Scientist: The target is an HTH-like domain-containing protein from Alphaproteobacteria. Where does our 93-residue minibinder sit on it?

Colleague: Across a helical face, a neighbouring loop and a strand near the C-terminus. The structures and binding effects here may be plausible, but all are computed, not measured.

Scientist: The target sequence is: MAFEALVLGLRELHSEAPKGEKVTAIHLFGIRYSAELSTFTMSDLSKIAENAGLSPKYGTEIRKMVRLSRYVEEKIK

The starting binder is: SNISKSTLRALLALLKAAFKKALRRLAREDGEEVEEDEDDEDSLTTAGMSDERSEKFHRIFRQVVAEARAEAAAAGEGDGAASLLVPKPLPNQ

Here is the predicted structure of the unmutated complex.
Amino acid sequence: MAFEALVLGLRELHSEAPKGEKVTAIHLFGIRYSAELSTFTMSDLSKIAENAGLSPKYGTEIRKMVRLSRYVEEKIK
Amino acid sequence: SNISKSTLRALLALLKAAFKKALRRLAREDGEEVEEDEDDEDSLTTAGMSDERSEKFHRIFRQVVAEARAEAAAAGEGDGAASLLVPKPLPNQ
């Protein structure tokens, strides 16, 4: 999955999340796309957040959620 | 079956609740005072944590997810939102 596709995925999740759950959407993004995100550097993760219209500080949060995916996974039908 | 906005909303609510609970549990384990700030979504973050504290949080979060699934199953709601997050086996070292 390309960089631009991940940016769009984050933007979509964030825009669809209710107020009060916008940061939670960032957490879900990291869990859902963990395999693809695991190949990117911290700099690239910060750029993904920024290009999605978010603070680049969320790059670290995404990284930690990718690491969290070693312990939990999303199961969708 | 359907993947819908209601399913996404339920998953986000579950994830948020699990995050809050895991953060509170981590703070209590470290002897820290827990502040209840229900209006500050930005406090739901692991970004400032050391690698060691993050790892501890991840293990606690996994435990919280497992508990939520068990509670839903006991209440006869085993195919609800709690079924959408699954704890994985811990990696051996």
């Amino acid at each position: 999955m390309a960089f631009e596709a991940l940016v769009l995925g984050l933007r979509e999740l964030h825009s669809e999340a209710p107020k009060g759950e916008k940061v939670t959407a960032i957490h879900l993004f990291g869990i859902r796309y963990s395999a693809e995100l695991s190949t990117f550097t911290m700099s690239d993760l910060s750029k993904i957040a920024e290009n999605a219209g978010l603070s680049p500080k969320y790059g670290t949060e995404i990284r930690k959620m990718v690491r969290l995916s070693r312990y939990v996974e999303e199961k969708i039908k | 079956s359907n993947i819908s906005k209601s399913t996404l909303r339920a998953l986000l609510a579950l994830l948020k609740a699990a995050f809050k609970k895991a953060l509170r549990r981590l703070a209590r384990e470290d002897g820290e005072e827990v502040e209840e700030d229900e209006d500050d979504e930005d406090s739901l973050t692991t970004a400032g944590m050391s690698d060691e504290r993050s790892e501890k949080f991840h293990r606690i979060f996994r435990q919280v997810v497992a508990e939520a699934r068990a509670e839903a199953a006991a209440a006869g709601e085993g195919d609800g939102a709690a079924s959408l997050l699954v704890p994985k086996p811990l990696p051996n070292q």

Each step changes the baseline, our best binder so far. What about L8M/F19L, in the binder's first helix?

Colleague: L8 grazes target L13, E16 and L28, while F19 rests against target H27 and M65. The pair is a predicted loss. M8 only brushes L13, and L19 keeps H27 but loses M65, perhaps lacking the ring's reach.

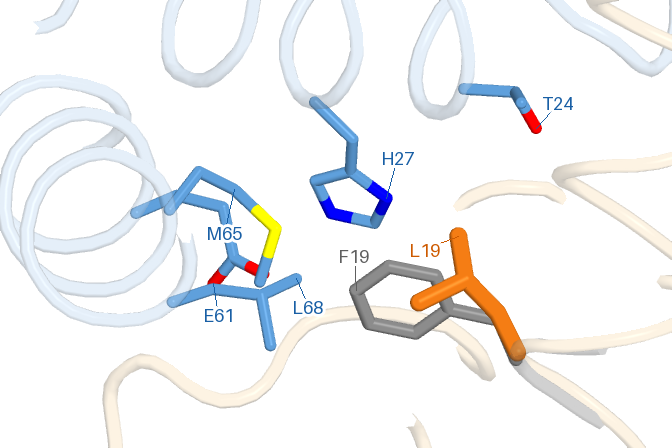
F19L near target H27 and M65, with the old side chain gray, the new one orange and target residues blue. Dashes in these pictures mark polar contacts in a single prediction; only those that persist from model to model count as bonds in the text.

Scientist: And A47V/L85E?

Colleague: Loop residue A47 lies against target T60 and hydrogen-bonds through its backbone to E61. Strand residue L85 skims target E73 and E74. Predicted affinity falls sharply. V47 loses T60, and E85 gains a backbone bond to E73. Branching may disturb the loop, or the new acid may be repelled by those glutamates.

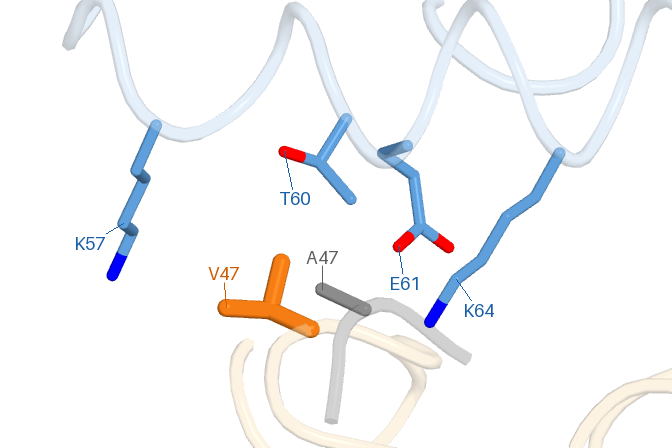
A47V near target T60, E61 and K64.

Scientist: What about L12Y/A47D?

Colleague: Binder L12 nestles among target A17, T24, A25 and L28, and A47 again meets T60 and E61. Predicted binding is reduced. Y12 adds target L13 and P18, but D47 loses the backbone bond to E61. The loop change may outweigh the ring's added contacts.

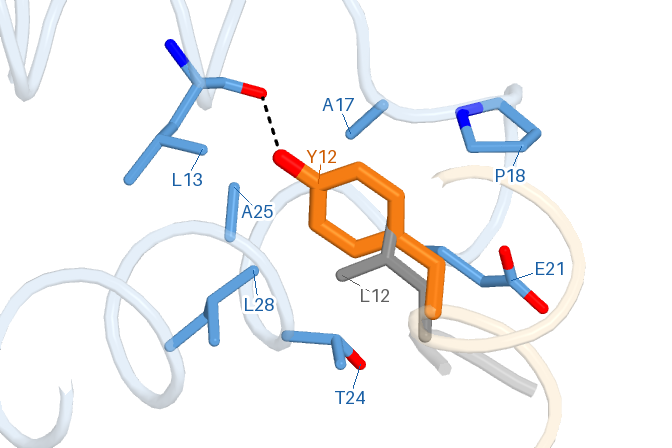
L12Y among target L13, A17, P18, T24, A25 and L28.

Scientist: How does E41K/L90M fare?

Colleague: Loop residue E41 hydrogen-bonds to the target backbone from G20 to V23, and L90, in the tail, leans on target Y71. Predicted binding is essentially unchanged. M90 keeps Y71, while K41 makes no lasting contact. The contacts don't explain why losing those bonds costs so little.

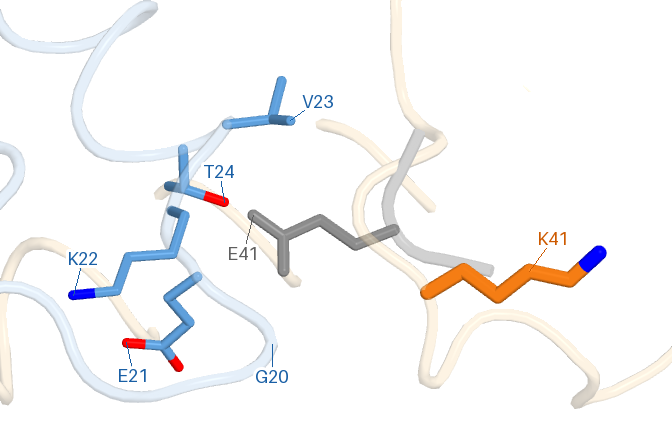
E41K beside target G20 to T24.

Scientist: And L8Y/E41N?

Colleague: L8 has its light contact with target L13, E16 and L28, and E41 its bonds to G20 through V23. This step is predicted to be harmless, without a clear gain. Y8 sits more snugly and bonds to the L13 backbone, while N41 keeps most backbone bonds and adds target T24. Extra contacts apparently need not pay.

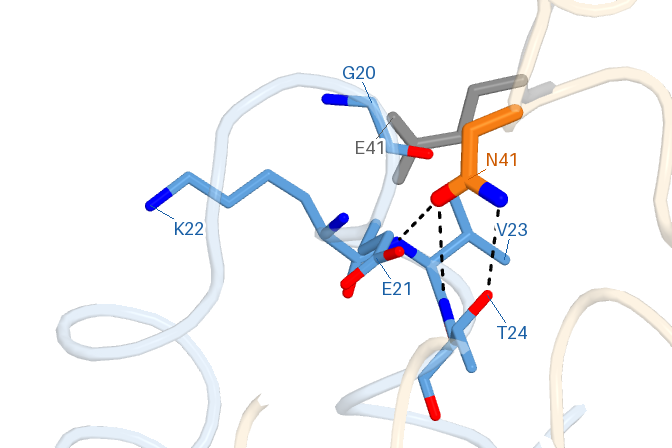
E41N beside target G20 to T24.

Scientist: What happens with L14V/E41D?

Colleague: L14, in the first helix, has no stable target contact, and E41 holds the same target backbone. Predicted affinity rises, so both changes enter the baseline. V14 stays off the interface, while D41 bonds to the K22 to T24 backbone and the T24 side chain. A short carboxylate may suit the exposed backbone amides where a helix begins. Asparagine reaches T24 too, so charge could matter, though V14 may also contribute.

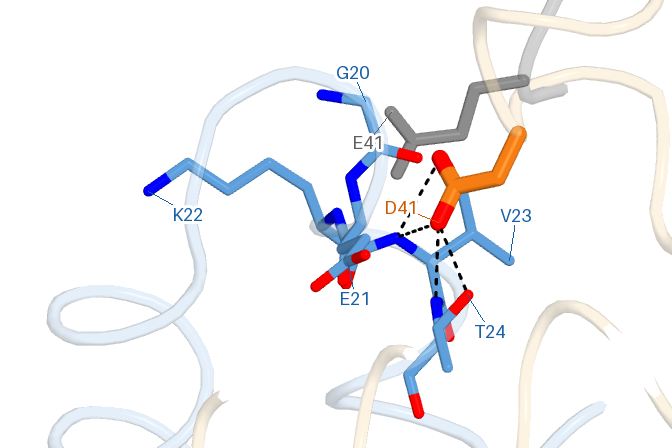
E41D beside target G20 to T24.

Scientist: Then K16R/E55D?

Colleague: Binder K16 bonds to the target G20 backbone and touches E21 and T24. E55, in the second helix, pairs with target R70 and bonds to Y71. The step is expected to reduce affinity. R16 keeps lysine's contacts, but D55 pairs with target R67 instead and loses Y71, possibly being too short. Binder D41 also loses its T24 bonds.

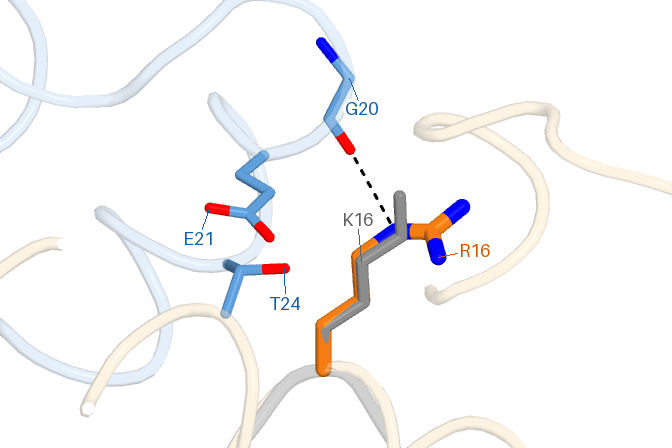
K16R near target G20, E21 and T24.

Scientist: And L12N/A13I?

Colleague: L12 covers target A17, T24, A25 and L28, whereas binder A13 just brushes target E21. This is a predicted loss. I13 remains marginal, and N12 makes only glancing contacts. A small polar amide probably covers this largely nonpolar patch poorly.

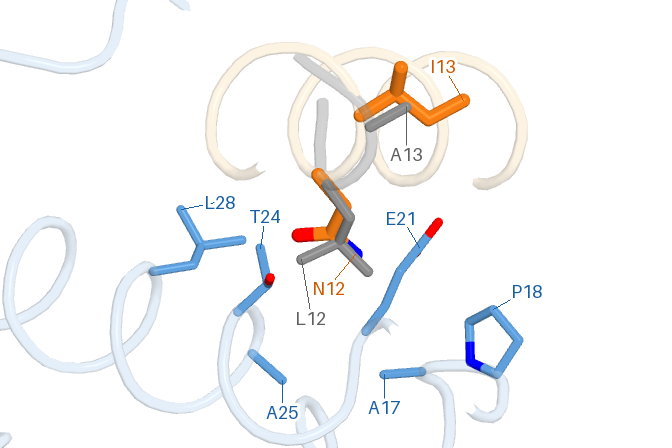
L12N and A13I near target A17, E21, T24, A25 and L28.

Scientist: What about F61D/R62I, in the second helix?

Colleague: F61 lies against target L68 and V72, and R62 against Y71 and V72. Predicted binding is greatly reduced. The complex cannot be placed reliably, so the new contacts are unknown. Putting a charge against nonpolar residues is a plausible cause, but I62 may share the blame.

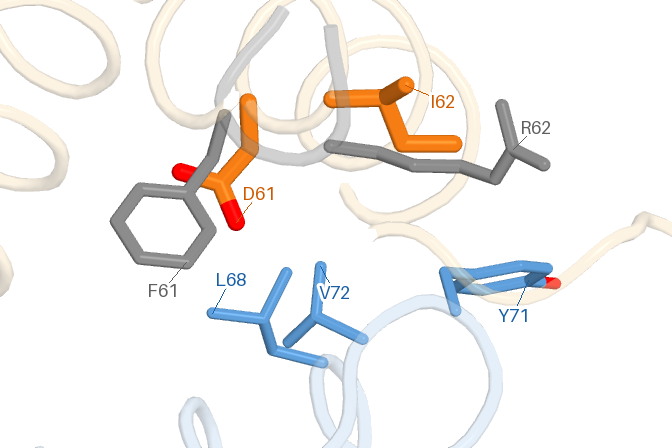
F61D and R62I with target L68, Y71 and V72.

Scientist: And L12D/L85I?

Colleague: L12 occupies the patch around target A25 and L28, and L85 skims target E73 and E74. The predicted loss is large. The binder adopts a different pose, with D12 only grazing target T24 and H27, and I85 meeting I31, V72 and E74. Burying a carboxylate in that patch is probably costly.

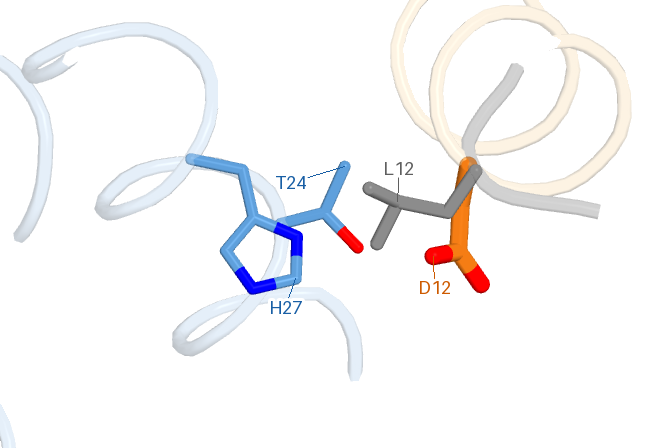
L12D near target T24 and H27, with the earlier binder superimposed.

Scientist: How about L12F/H58F?

Colleague: L12 again contacts target A17, T24, A25 and L28. H58, in the second helix, bonds to the target K64 backbone and touches R67, L68 and Y71. The pair is expected to enhance affinity, and both changes join the baseline. F12 gives up T24 but adds L13, E16 and P18, while F58 trades its hydrogen bond for close contact with K64. Both rings plausibly bury more nonpolar surface, though neither is tested alone. Tyrosine at 12 covers similar ground, which makes A47D the likelier culprit in that earlier loss.

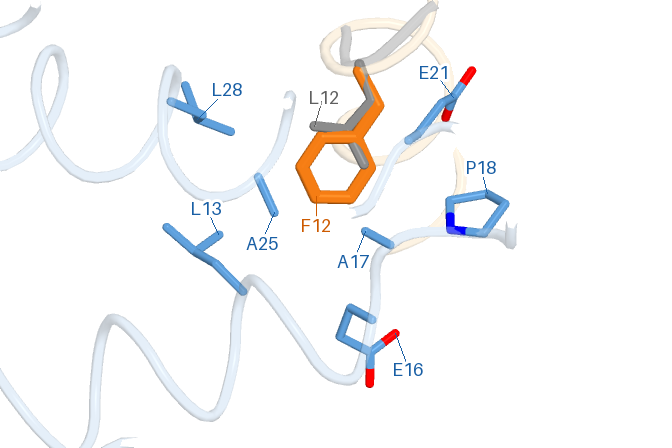
L12F among target L13, E16, A17, P18, A25 and L28.

Scientist: What does A13S/L44N do?

Colleague: Binder A13 grazes target E21, and loop residue L44 bonds through its backbone to target H27. Predicted affinity falls. S13 is still marginal, but N44 loses the H27 bond, and binder D41 lets go of T24. Leucine may help hold the loop in shape.

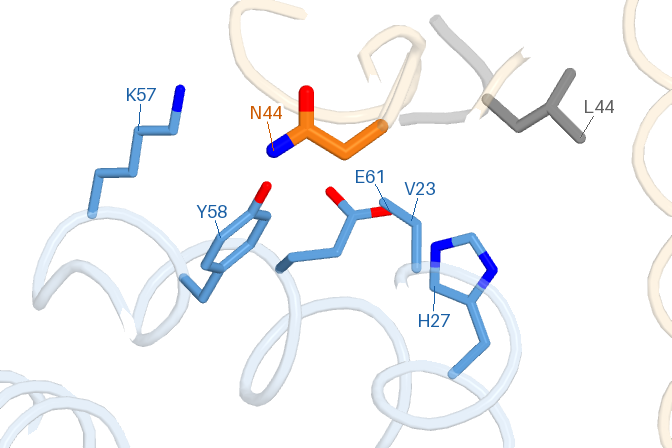
L44N near target V23, H27 and E61.

Scientist: And D39R/A47P, both in that loop?

Colleague: D39 scarcely reaches target G20, while A47 meets target T60 and bonds to E61. They are predicted to be harmful together. R39 finds no lasting partner, and P47 loses both contacts. Proline has no backbone amide hydrogen to donate and restricts the loop, either of which could matter.

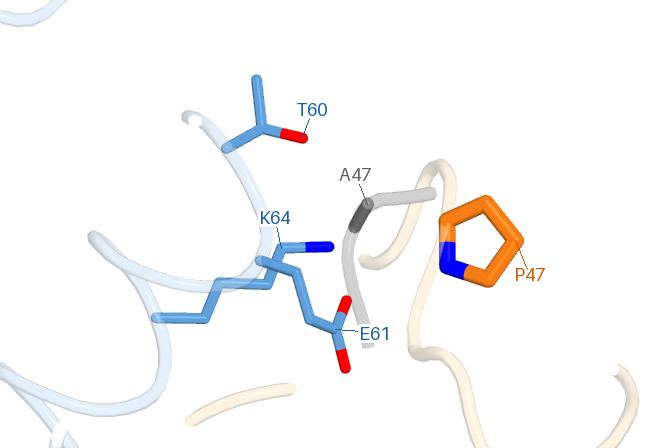
A47P near target T60, E61 and K64.

Scientist: What about L11H/S54Y?

Colleague: L11, in the first helix, touches target L28 and E74, and S54, in the second, bonds to target K64. Predicted affinity drops steeply. H11 bonds to E74 but loses L28. Y54 lies against K64 and R67, and binder A47 loses T60 and E61. Lost nonpolar contact or crowding of the loop could be responsible.

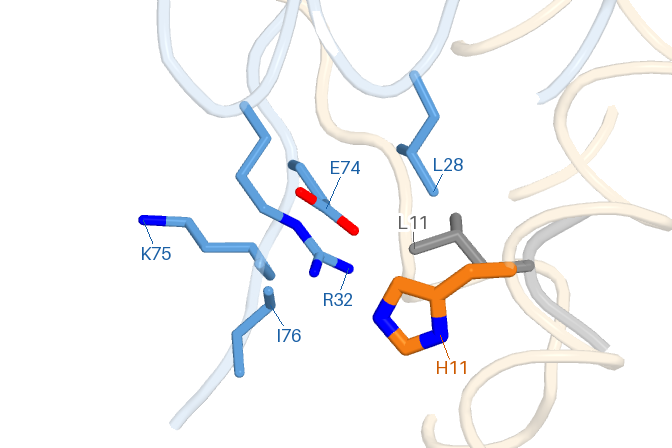
L11H near target L28 and E74.

Scientist: And S50A/L90E?

Colleague: Loop residue S50 brushes target K64, and L90 rests on target Y71. Predicted binding stays about level. A50 is equally peripheral, and E90 leaves Y71, suggesting that this tail contact adds little.

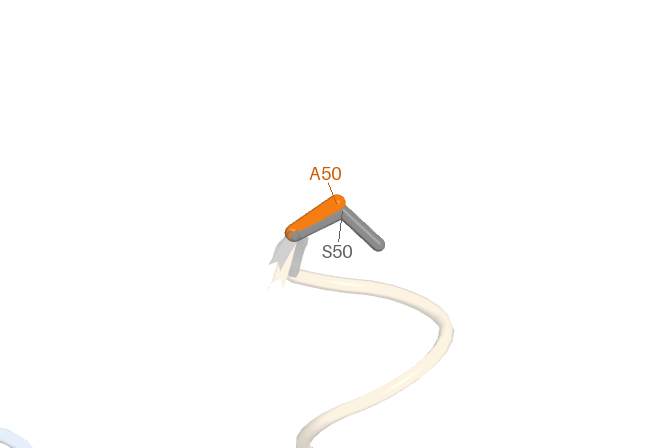
S50A, with no target residue near enough to draw.

Scientist: How does F58Q/K88A fare?

Colleague: F58 contacts target K64, R67, L68 and Y71. K88, just past the binder's strand, bonds to the target S69 and Y71 backbones and lies along R70 to E73. The result is a predicted loss. Q58 loses K64, while A88 keeps the Y71 backbone bond but loses S69, R70 and V72. Either reduction in coverage could explain it.

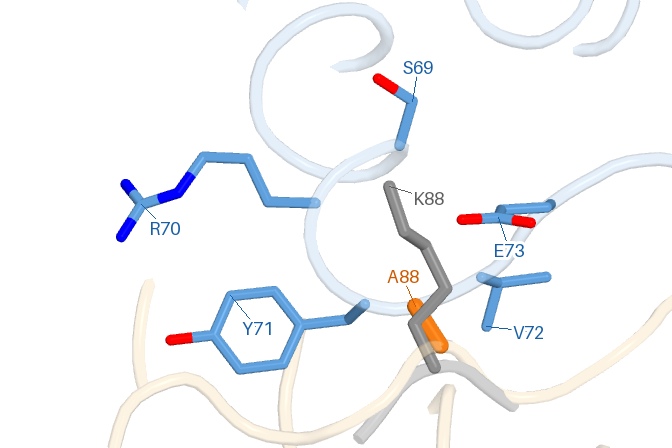
K88A beside target S69 to E73.

Scientist: Which design comes out best overall?

Colleague: The one carrying L12F/L14V/E41D/H58F, with improved predicted binding over the start and a confidently modelled interface.

Its sequence is: SNISKSTLRALFAVLKAAFKKALRRLAREDGEEVEEDEDDDDSLTTAGMSDERSEKFFRIFRQVVAEARAEAAAAGEGDGAASLLVPKPLPNQ

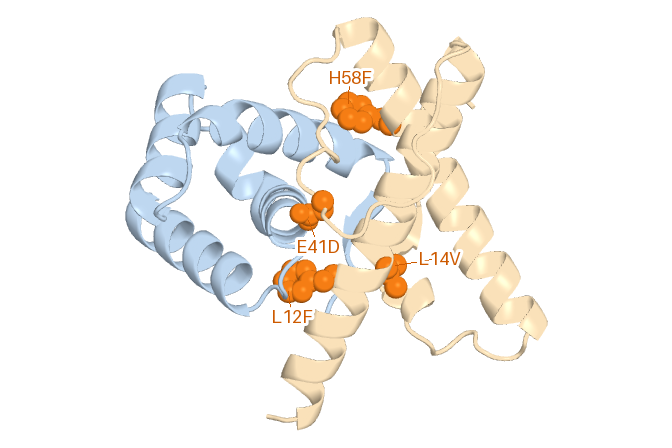
The whole final complex, with the target pale blue, the binder pale orange and changed side chains as orange spheres.

Scientist: So what does this target want from a binder?

Colleague: Since the changes come in pairs, individual preferences are inferences. The predictions favor nonpolar side chains in the first helix: phenylalanine at 12 against target L13, A17, A25 and L28, leucine at 11 against L28, and phenylalanine at 19 reaching M65. In the second helix, they favor phenylalanine at 58 and 61 around target L68, with E55 and R62 meeting Y71.

In the binder's loop, they favor aspartate at 41, although that position is tolerant, and keeping L44 and A47, whose backbones bond to target H27 and E61. Binder L84, V86 and K88 pair with the target backbone from Y71 to K75, and the long lysine looks worth keeping. Positions 50 and 90 appear forgiving.

The predictions argue against small polar or acidic residues at 12, an acid at 61, histidine at 11, a bulky ring at 54, and valine, aspartate or proline at 47.